Client: How does a nanobody grip a site where greasy side chains lie among charged residues and backbone groups that need hydrogen-bond partners? My target is a MoaD family protein.

Target sequence: MIVKVKAFANLRKVFGGEMKVNLKEGAVLKDLLSPVFLPPKAAEAIIDNRSGNIKPSILILKNGRNIRFLGGLLAELEDGDEVSIFPPIGGG

Starting nanobody: EVQLVESGGGLVQPGRSLTLSCAASGFTVSDSATGWYRQAPGKQRELVAAMSRVRELYADSVKGRFTISRDNAKNSIYLQMNSLRPEDTALYYCAATLLADFTSYWGQGTQVTVSS

Co-folded model of the target and the binder:
């Protein structure tokens, strides 16, 4: 199956643009975002080194819906899904 | 204790082949995402190849020349490097991300030097 990944704002610098990822059936979001598949700076940007989880400030949507309502990192993926990754909003 | 130990590096002439090995302990490679990274002096560490049960990825610079594989019975990960070029000279690291969380583990690295 093919899943599209888009990174936004400053994450484009470390992820690149849009990516199409080929996955076997039964894949979950965790399989898409595992650090070994990411550029090192992309992994640093989204992974909390202390917990080993996605940083709380990073927003991830699957087809426009926040993954926290879809099973988080265990959210099931289907052919044609679009996953969007947004950076933290800076405060000032 | 999770450990990753690389071996198989060395000095080779351009056009030759090497096989890197990574012996894993403390986790099962079939239950993880595993990969190879490399870092040349003065450059950033870059992904070379990675695999899991559902995915495989190669850097564009090595496609068609390098092959990642694993042997679940030996709990080991391999990188077959063919048609080596001087630009492949780097310290090569084995890495793993366990399925339980995104905690990543790294080996110490094995040096590959390609020089005529």
């Amino acid at each position: 199956m093919i899943v599209k990944v888009k990174a936004f704002a400053n994450l484009r610098k470390v992820f690149g643009g849009e990516m199409k990822v080929n996955l076997k059936e039964g894949a979950v979001l965790k399989d898409l975002l595992s650090p070994v598949f990411l550029p090192p700076k992309a992994a640093e940007a989204i992974i909390d080194n202390r917990s080993g989880n996605i940083k709380p400030s990073i927003l991830i949507l699957k087809n426009g819906r926040n993954i926290r309502f879809l099973g988080g990192l265990l959210a099931e993926l289907e052919d044609g899904d679009e996953v969007s990754i947004f950076p933290p909003i800076g405060g000032g | 204790e999770v450990q990753l130990v690389e071996s198989g590096g060395g000095l080779v002439q351009p056009g030759r082949s090497l096989t890197l090995s990574c012996a894993a302990s403390g986790f099962t490679v079939s239950d993880s995402a595993t990969g190879w990274y490399r870092q040349a002096p003065g450059k950033q560490r870059e992904l070379v190849a990675a695999m899991s049960r559902v995915r495989e990825l190669y850097a564009d610079s090595v496609k068609g020349r390098f092959t990642i594989s694993r042997d679940n019975a030996k709990n080991s990960i391999y990188l077959q490097m063919n048609s080596l070029r001087p630009e492949d000279t780097a310290l090569y690291y084995c890495a793993a991300t366990l399925l339980a969380d995104f905690t990543s583990y790294w080996g110490q690295g094995t040096q590959v030097t390609v020089s005529s």

Consultant: It has to cover the nonpolar parts without stranding the polar ones. Every structure and binding outcome here is computed, not measured. Numbering runs sequentially along each chain, without an antibody scheme.

At the start, binder L47, A50, S52, R55 and L57 surround target F37, on a helix. Binder Y37, in the framework, hydrogen-bonds to the backbone of target P35, V36 and L38, while CDR3 reaches target K30, P35 and G52. Each mutant is compared with the reference, the best design so far.

Client: Is the A to Y mutant at position 95 worth pursuing for binding?

Consultant: No, it is predicted to bind worse. Binder A95, in CDR3, only grazes target V36, and with tyrosine there is no reliable model of the complex. The ring may need more room than exists there. Alanine stays.

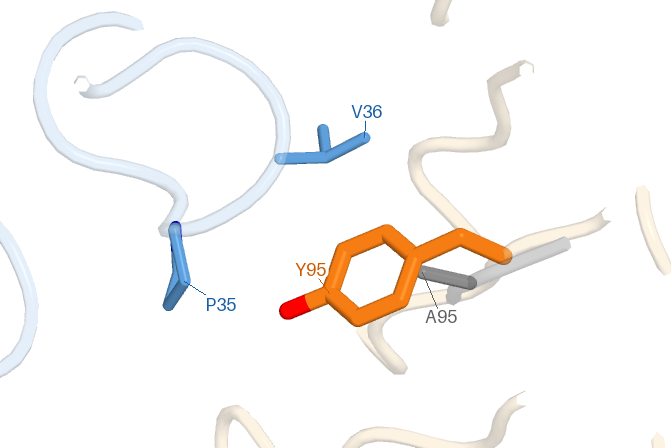
A to Y at position 95, with the old side chain gray, the new one orange, and target P35 and V36 blue. Each close-up shows one of several predicted models, with close polar atoms joined by dashes; the text follows the consensus of the predictions, so the two can differ.

Client: After R to D at position 53, how well does this binder bind?

Consultant: About as well as before, by prediction. In CDR2, the arginine brushes target K24, while the aspartate hydrogen-bonds to it through its own backbone. Binder T97 also gains a bond to the target V36 backbone. Reversing the charge makes little difference, which suggests this side chain contributes little. The reference is unchanged.

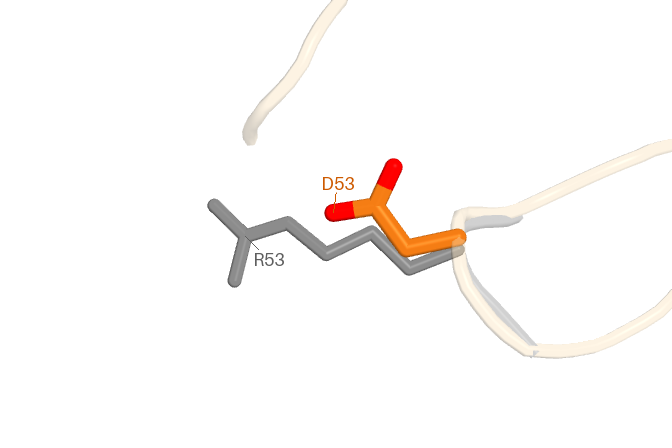
R to D at position 53, with no target residue near enough to draw.

Client: What is your best estimate for R to S at position 55: does it strengthen, weaken or preserve binding?

Consultant: Weakens, by this estimate. Binder R55, in CDR2, lies against target V21, L23 and F37 and hydrogen-bonds to the L32 backbone. The mutant has no dependable placement, and serine is probably too short for either job. Arginine is kept.

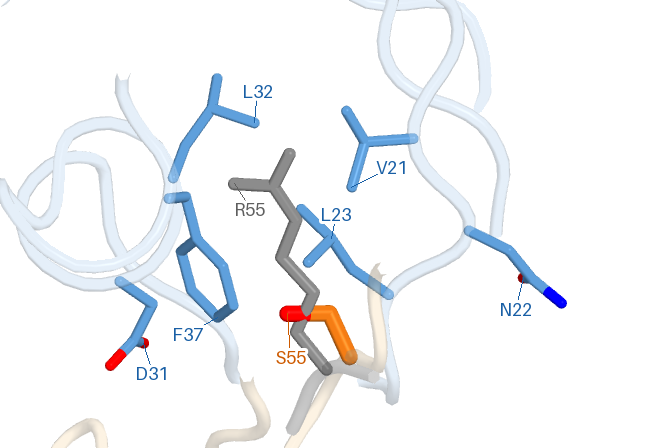
R to S at position 55, with target V21, L23, L32 and F37.

Client: Describe how the S to L mutant at position 52 binds compared with the reference.

Consultant: It is predicted to bind more weakly. Binder S52, also in CDR2, rests against target F37. Leucine might seem a natural partner for that ring, but its placement is uncertain, perhaps because it crowds the space the ring occupies. Serine remains.

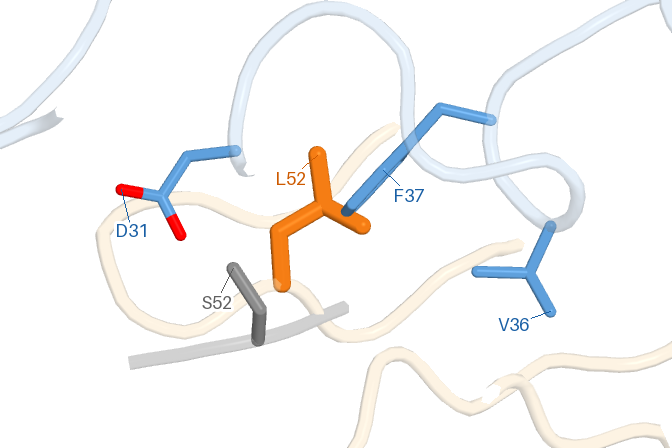
S to L at position 52, laid onto the reference pose, with target D31, V36 and F37.

Client: Tell me plainly whether T to I at position 97 helps or harms binding.

Consultant: Harms, according to the prediction. Binder T97, in CDR3, sits against target P35, and the mutant yields no trustworthy arrangement. Isoleucine trades the hydroxyl for a larger nonpolar group, which may suit the nearby target backbone poorly. Threonine stays.

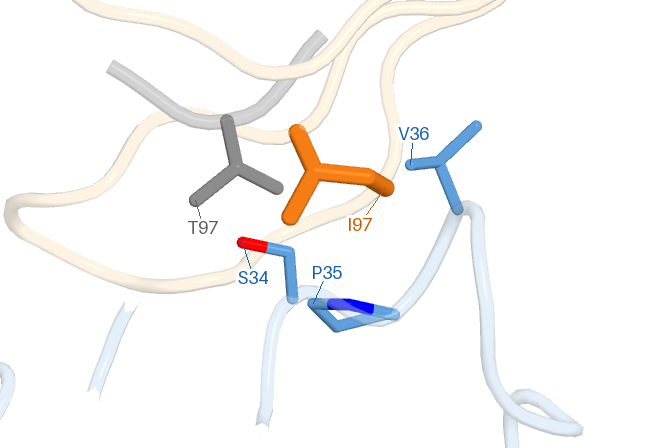
T to I at position 97, with target S34, P35 and V36.

Client: With S to R at position 52, is complex formation favoured or disfavoured?

Consultant: Disfavoured, as modelled, so serine stays against target F37. Arginine's contacts cannot be assigned with confidence. Since greasy and charged replacements both lose ground, size is the likely common problem.

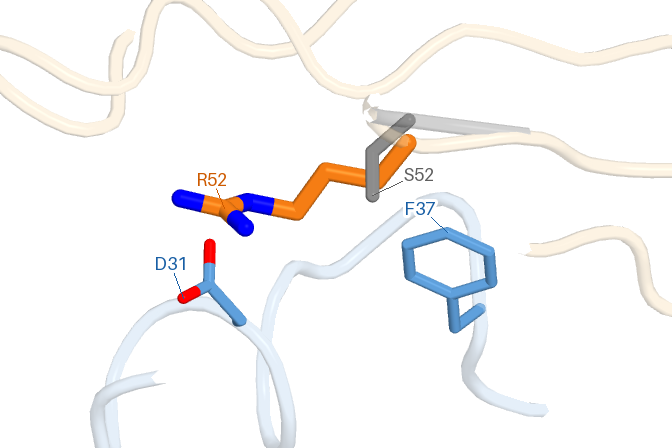
S to R at position 52, laid onto the reference pose, with target D31 and F37.

Client: Is A to L at position 50 worth pursuing?

Consultant: No, the expected binding is worse. The methyl of binder A50, in CDR2, nestles against target V36 and F37, whereas the leucine mutant finds no convincing fit. I infer that alanine already fills the available space, and it is retained.

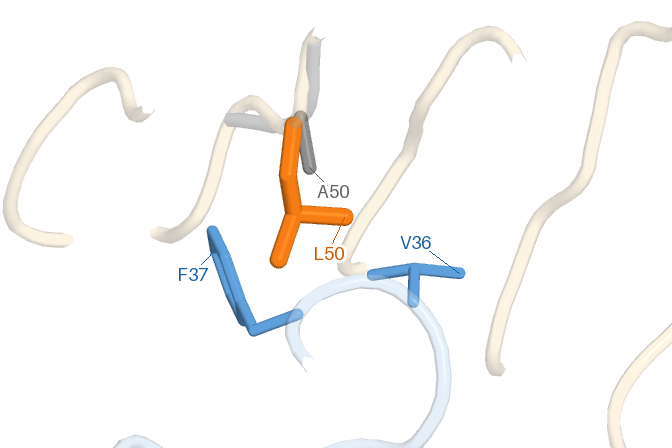
A to L at position 50, laid onto the reference pose, with target V36 and F37.

Client: After F to M at position 102, how well does it bind?

Consultant: Far better than before, by prediction, and this mutant becomes the reference. Binder F102, in CDR3, contacts target K30, L33, S34, P35, I47, G52 and L73. Methionine keeps only K30, S34 and G52, but binder T97 now meets target V36 and hydrogen-bonds to its backbone. A slim, flexible chain may let the loop settle where the rigid ring does not. Touching more residues need not mean fitting better.

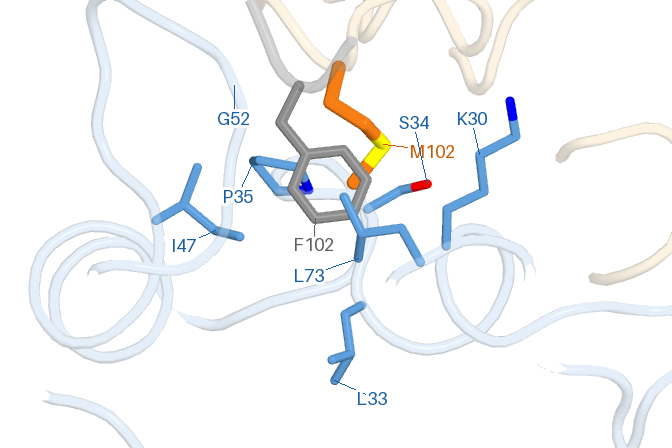
F to M at position 102, with target K30, L33, S34, P35, I47, G52 and L73.

Client: Would you estimate that R to L at position 55 strengthens, weakens or preserves binding?

Consultant: Weakens, by the computed estimate. Leucine keeps the contacts with target V21, L23 and F37, but loses the hydrogen bonds that arginine makes in this reference to the backbone of target D31 and L32. Together with the serine result, that suggests the position needs both reach and a polar tip. Arginine stays.

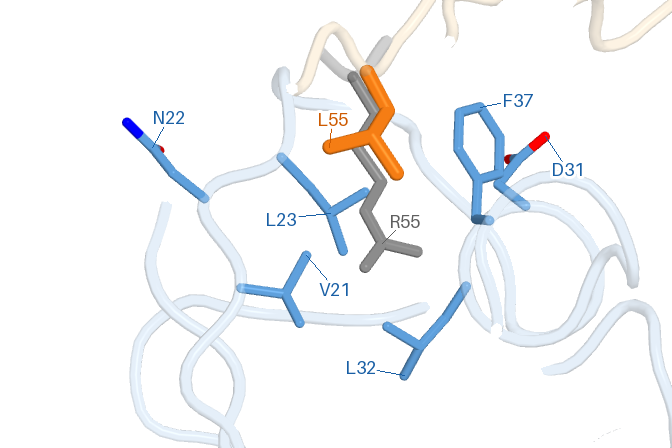
R to L at position 55, with target V21, L23, D31, L32 and F37.

Client: How does the V to I mutant at position 54 compare with the reference?

Consultant: It is expected to bind more weakly, so valine is kept. Either residue at this CDR2 position makes a backbone-to-backbone hydrogen bond with target K24 and lies against K24, A27 and D31. The contacts do not explain the difference.

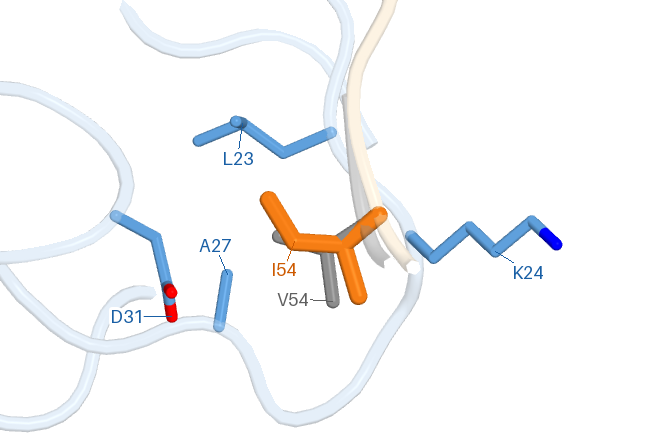
V to I at position 54, with target L23, K24, A27 and D31.

Client: Plainly, does D to T at position 101 help or harm?

Consultant: Helps, in the prediction, and it joins M102 in the reference. Both residues at this CDR3 position only skim target S51 and G52, so no new contact accounts for the gain. Removing a negative charge near that loop might matter, but that is conjecture.

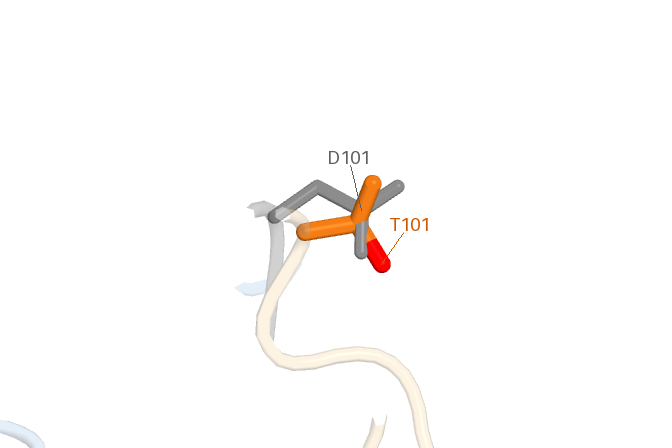
D to T at position 101, with no target residue near enough to draw.

Client: With A to R at position 33, is complex formation favoured or disfavoured?

Consultant: Strongly disfavoured, as computed. Binder A33, in CDR1, touches target F37 in the current reference, and the mutant cannot be placed reliably. A long, charged chain probably has no room beside that ring. Alanine remains.

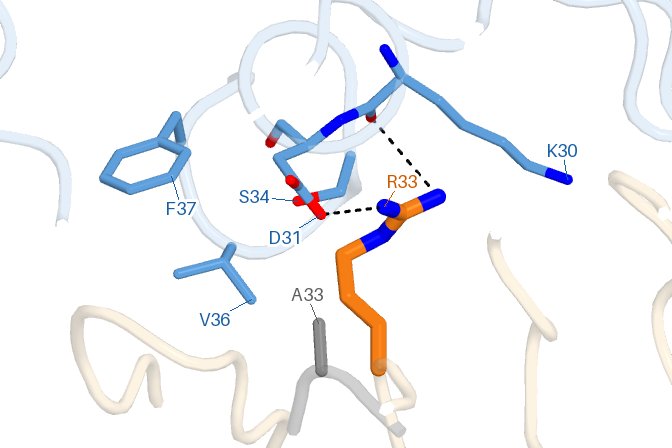
A to R at position 33, with target K30, D31, S34, V36 and F37.

Client: Is T to M at position 97 worth pursuing?

Consultant: No, it is predicted to bind far worse. Binder T97 now lies against target S34, P35 and V36 and bonds to the V36 backbone, while the mutant has no credible bound arrangement. Like isoleucine, methionine is larger and lacks a hydroxyl, and either feature could be responsible. Threonine is kept.

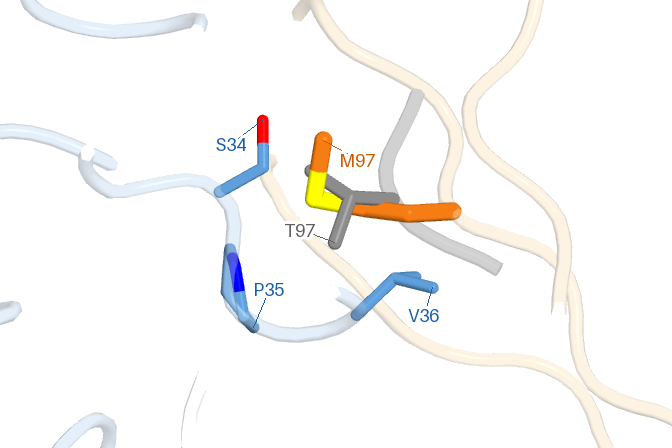
T to M at position 97, with target S34, P35 and V36.

Client: After V to I at position 54, now with T101 present, how well does it bind?

Consultant: Less well than the reference, the prediction again says. Both residues keep the backbone bond to target K24 and contact K24 and D31. Isoleucine also reaches target A27, which valine here does not, so the contacts offer no clear reason for the loss. Valine stays.

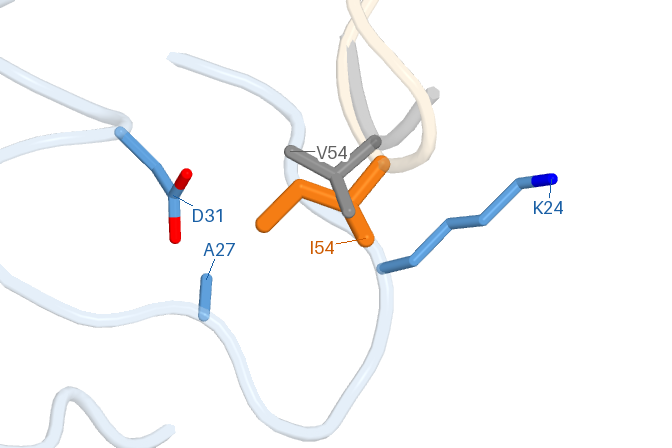
V to I at position 54, with target K24, A27 and D31.

Client: What is your estimate for T to W at position 103: does it strengthen, weaken or preserve binding?

Consultant: Weakens, as modelled. Binder T103, in CDR3, lightly brushes the target loop at N49, R50 and G52. Tryptophan adds S51, but every contact remains glancing, so the ring seems to bring bulk without a snug fit. The reference stands.

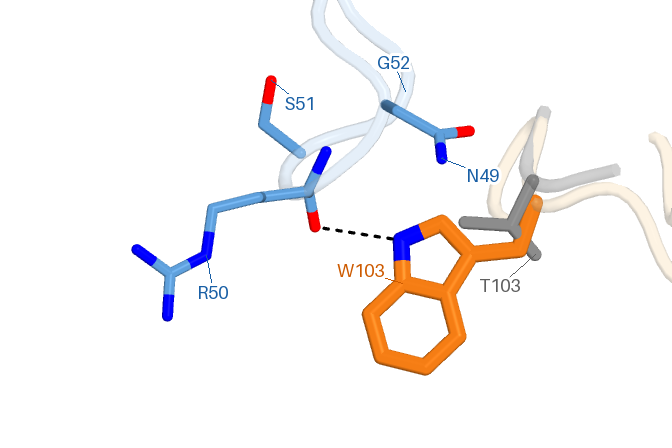
T to W at position 103, with target N49, R50, S51 and G52.

Client: Describe how the T to K mutant at position 103 compares.

Consultant: It is predicted to bind more tightly and becomes the reference. Where threonine hardly reaches the loop, lysine lies along target S51 and hydrogen-bonds to the R50 backbone. Its long chain plausibly delivers an amino group to the carbonyl oxygen, which would explain how lysine can suit a target residue that is itself positive.

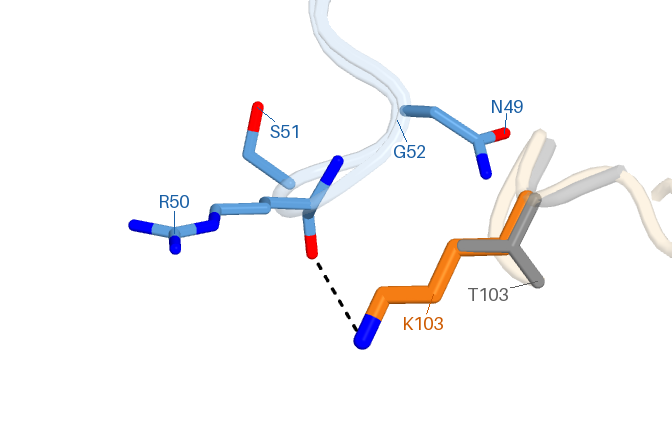
T to K at position 103, with target N49, R50, S51 and G52.

Client: Does S to T at position 104 help or harm?

Consultant: Neither, really, in the prediction. Both residues at this CDR3 position hydrogen-bond to target N49 through their backbone, so an added methyl probably matters little. Serine stays.

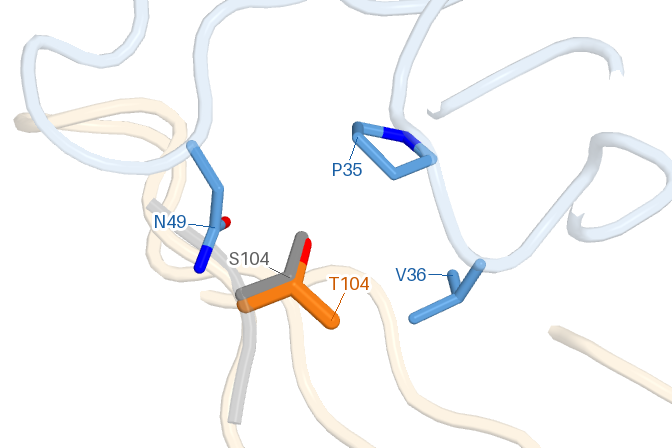
S to T at position 104, with target P35, V36 and N49.

Client: With K to E at position 103, is complex formation favoured or disfavoured?

Consultant: Heavily disfavoured, by prediction. Lysine's bond to the target R50 backbone and its contact with S51 vanish, and glutamate holds no lasting contact. Binder S104 also loses its bond to target N49. A carboxylate cannot donate a hydrogen bond to a carbonyl, and this stretch of CDR3 may loosen as a result. Lysine is retained.

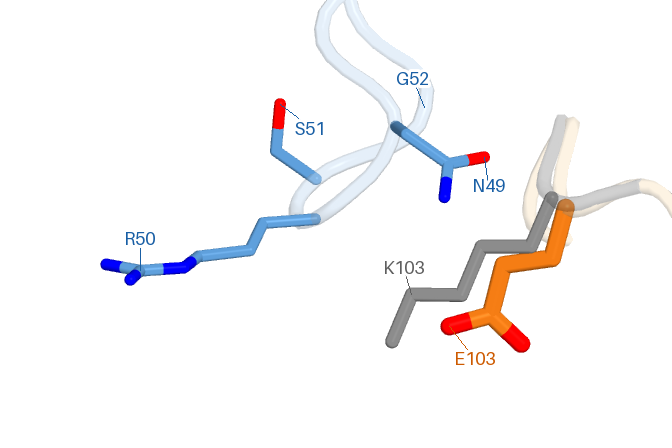
K to E at position 103, with target N49, R50, S51 and G52.

Client: Which design ranks best overall?

Consultant: The one combining D to T at position 101, F to M at position 102 and T to K at position 103. Its predicted binding is far better than the start's, with moderate confidence in the modelled interface.

Its sequence: EVQLVESGGGLVQPGRSLTLSCAASGFTVSDSATGWYRQAPGKQRELVAAMSRVRELYADSVKGRFTISRDNAKNSIYLQMNSLRPEDTALYYCAATLLATMKSYWGQGTQVTVSS

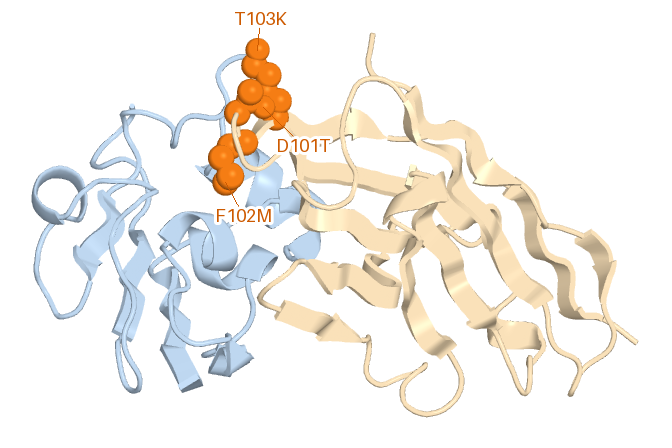
The whole final complex, with the target pale blue, the binder pale orange and the side chains that differ from the start as orange spheres.

Client: What does this target want from a binder?

Consultant: The predictions favour small residues at binder positions 33, 50 and 52 around target F37, with arginine at 55 supplying both nonpolar contact and hydrogen bonds. The target's backbone is a recurring partner, engaged by binder Y37, V54, R55, T97 and K103, although no mutant tests Y37.

In CDR3, they favour alanine at 95, threonine at 97 and 101, flexible methionine over phenylalanine at 102, and lysine at 103. Positions 53 and 104, which bond through their own backbone, tolerate the mutations tried. The predictions argue against extra bulk around target F37 or at binder positions 54, 95 and 97, against losing arginine's polar tip at 55, and against tryptophan or glutamate at 103.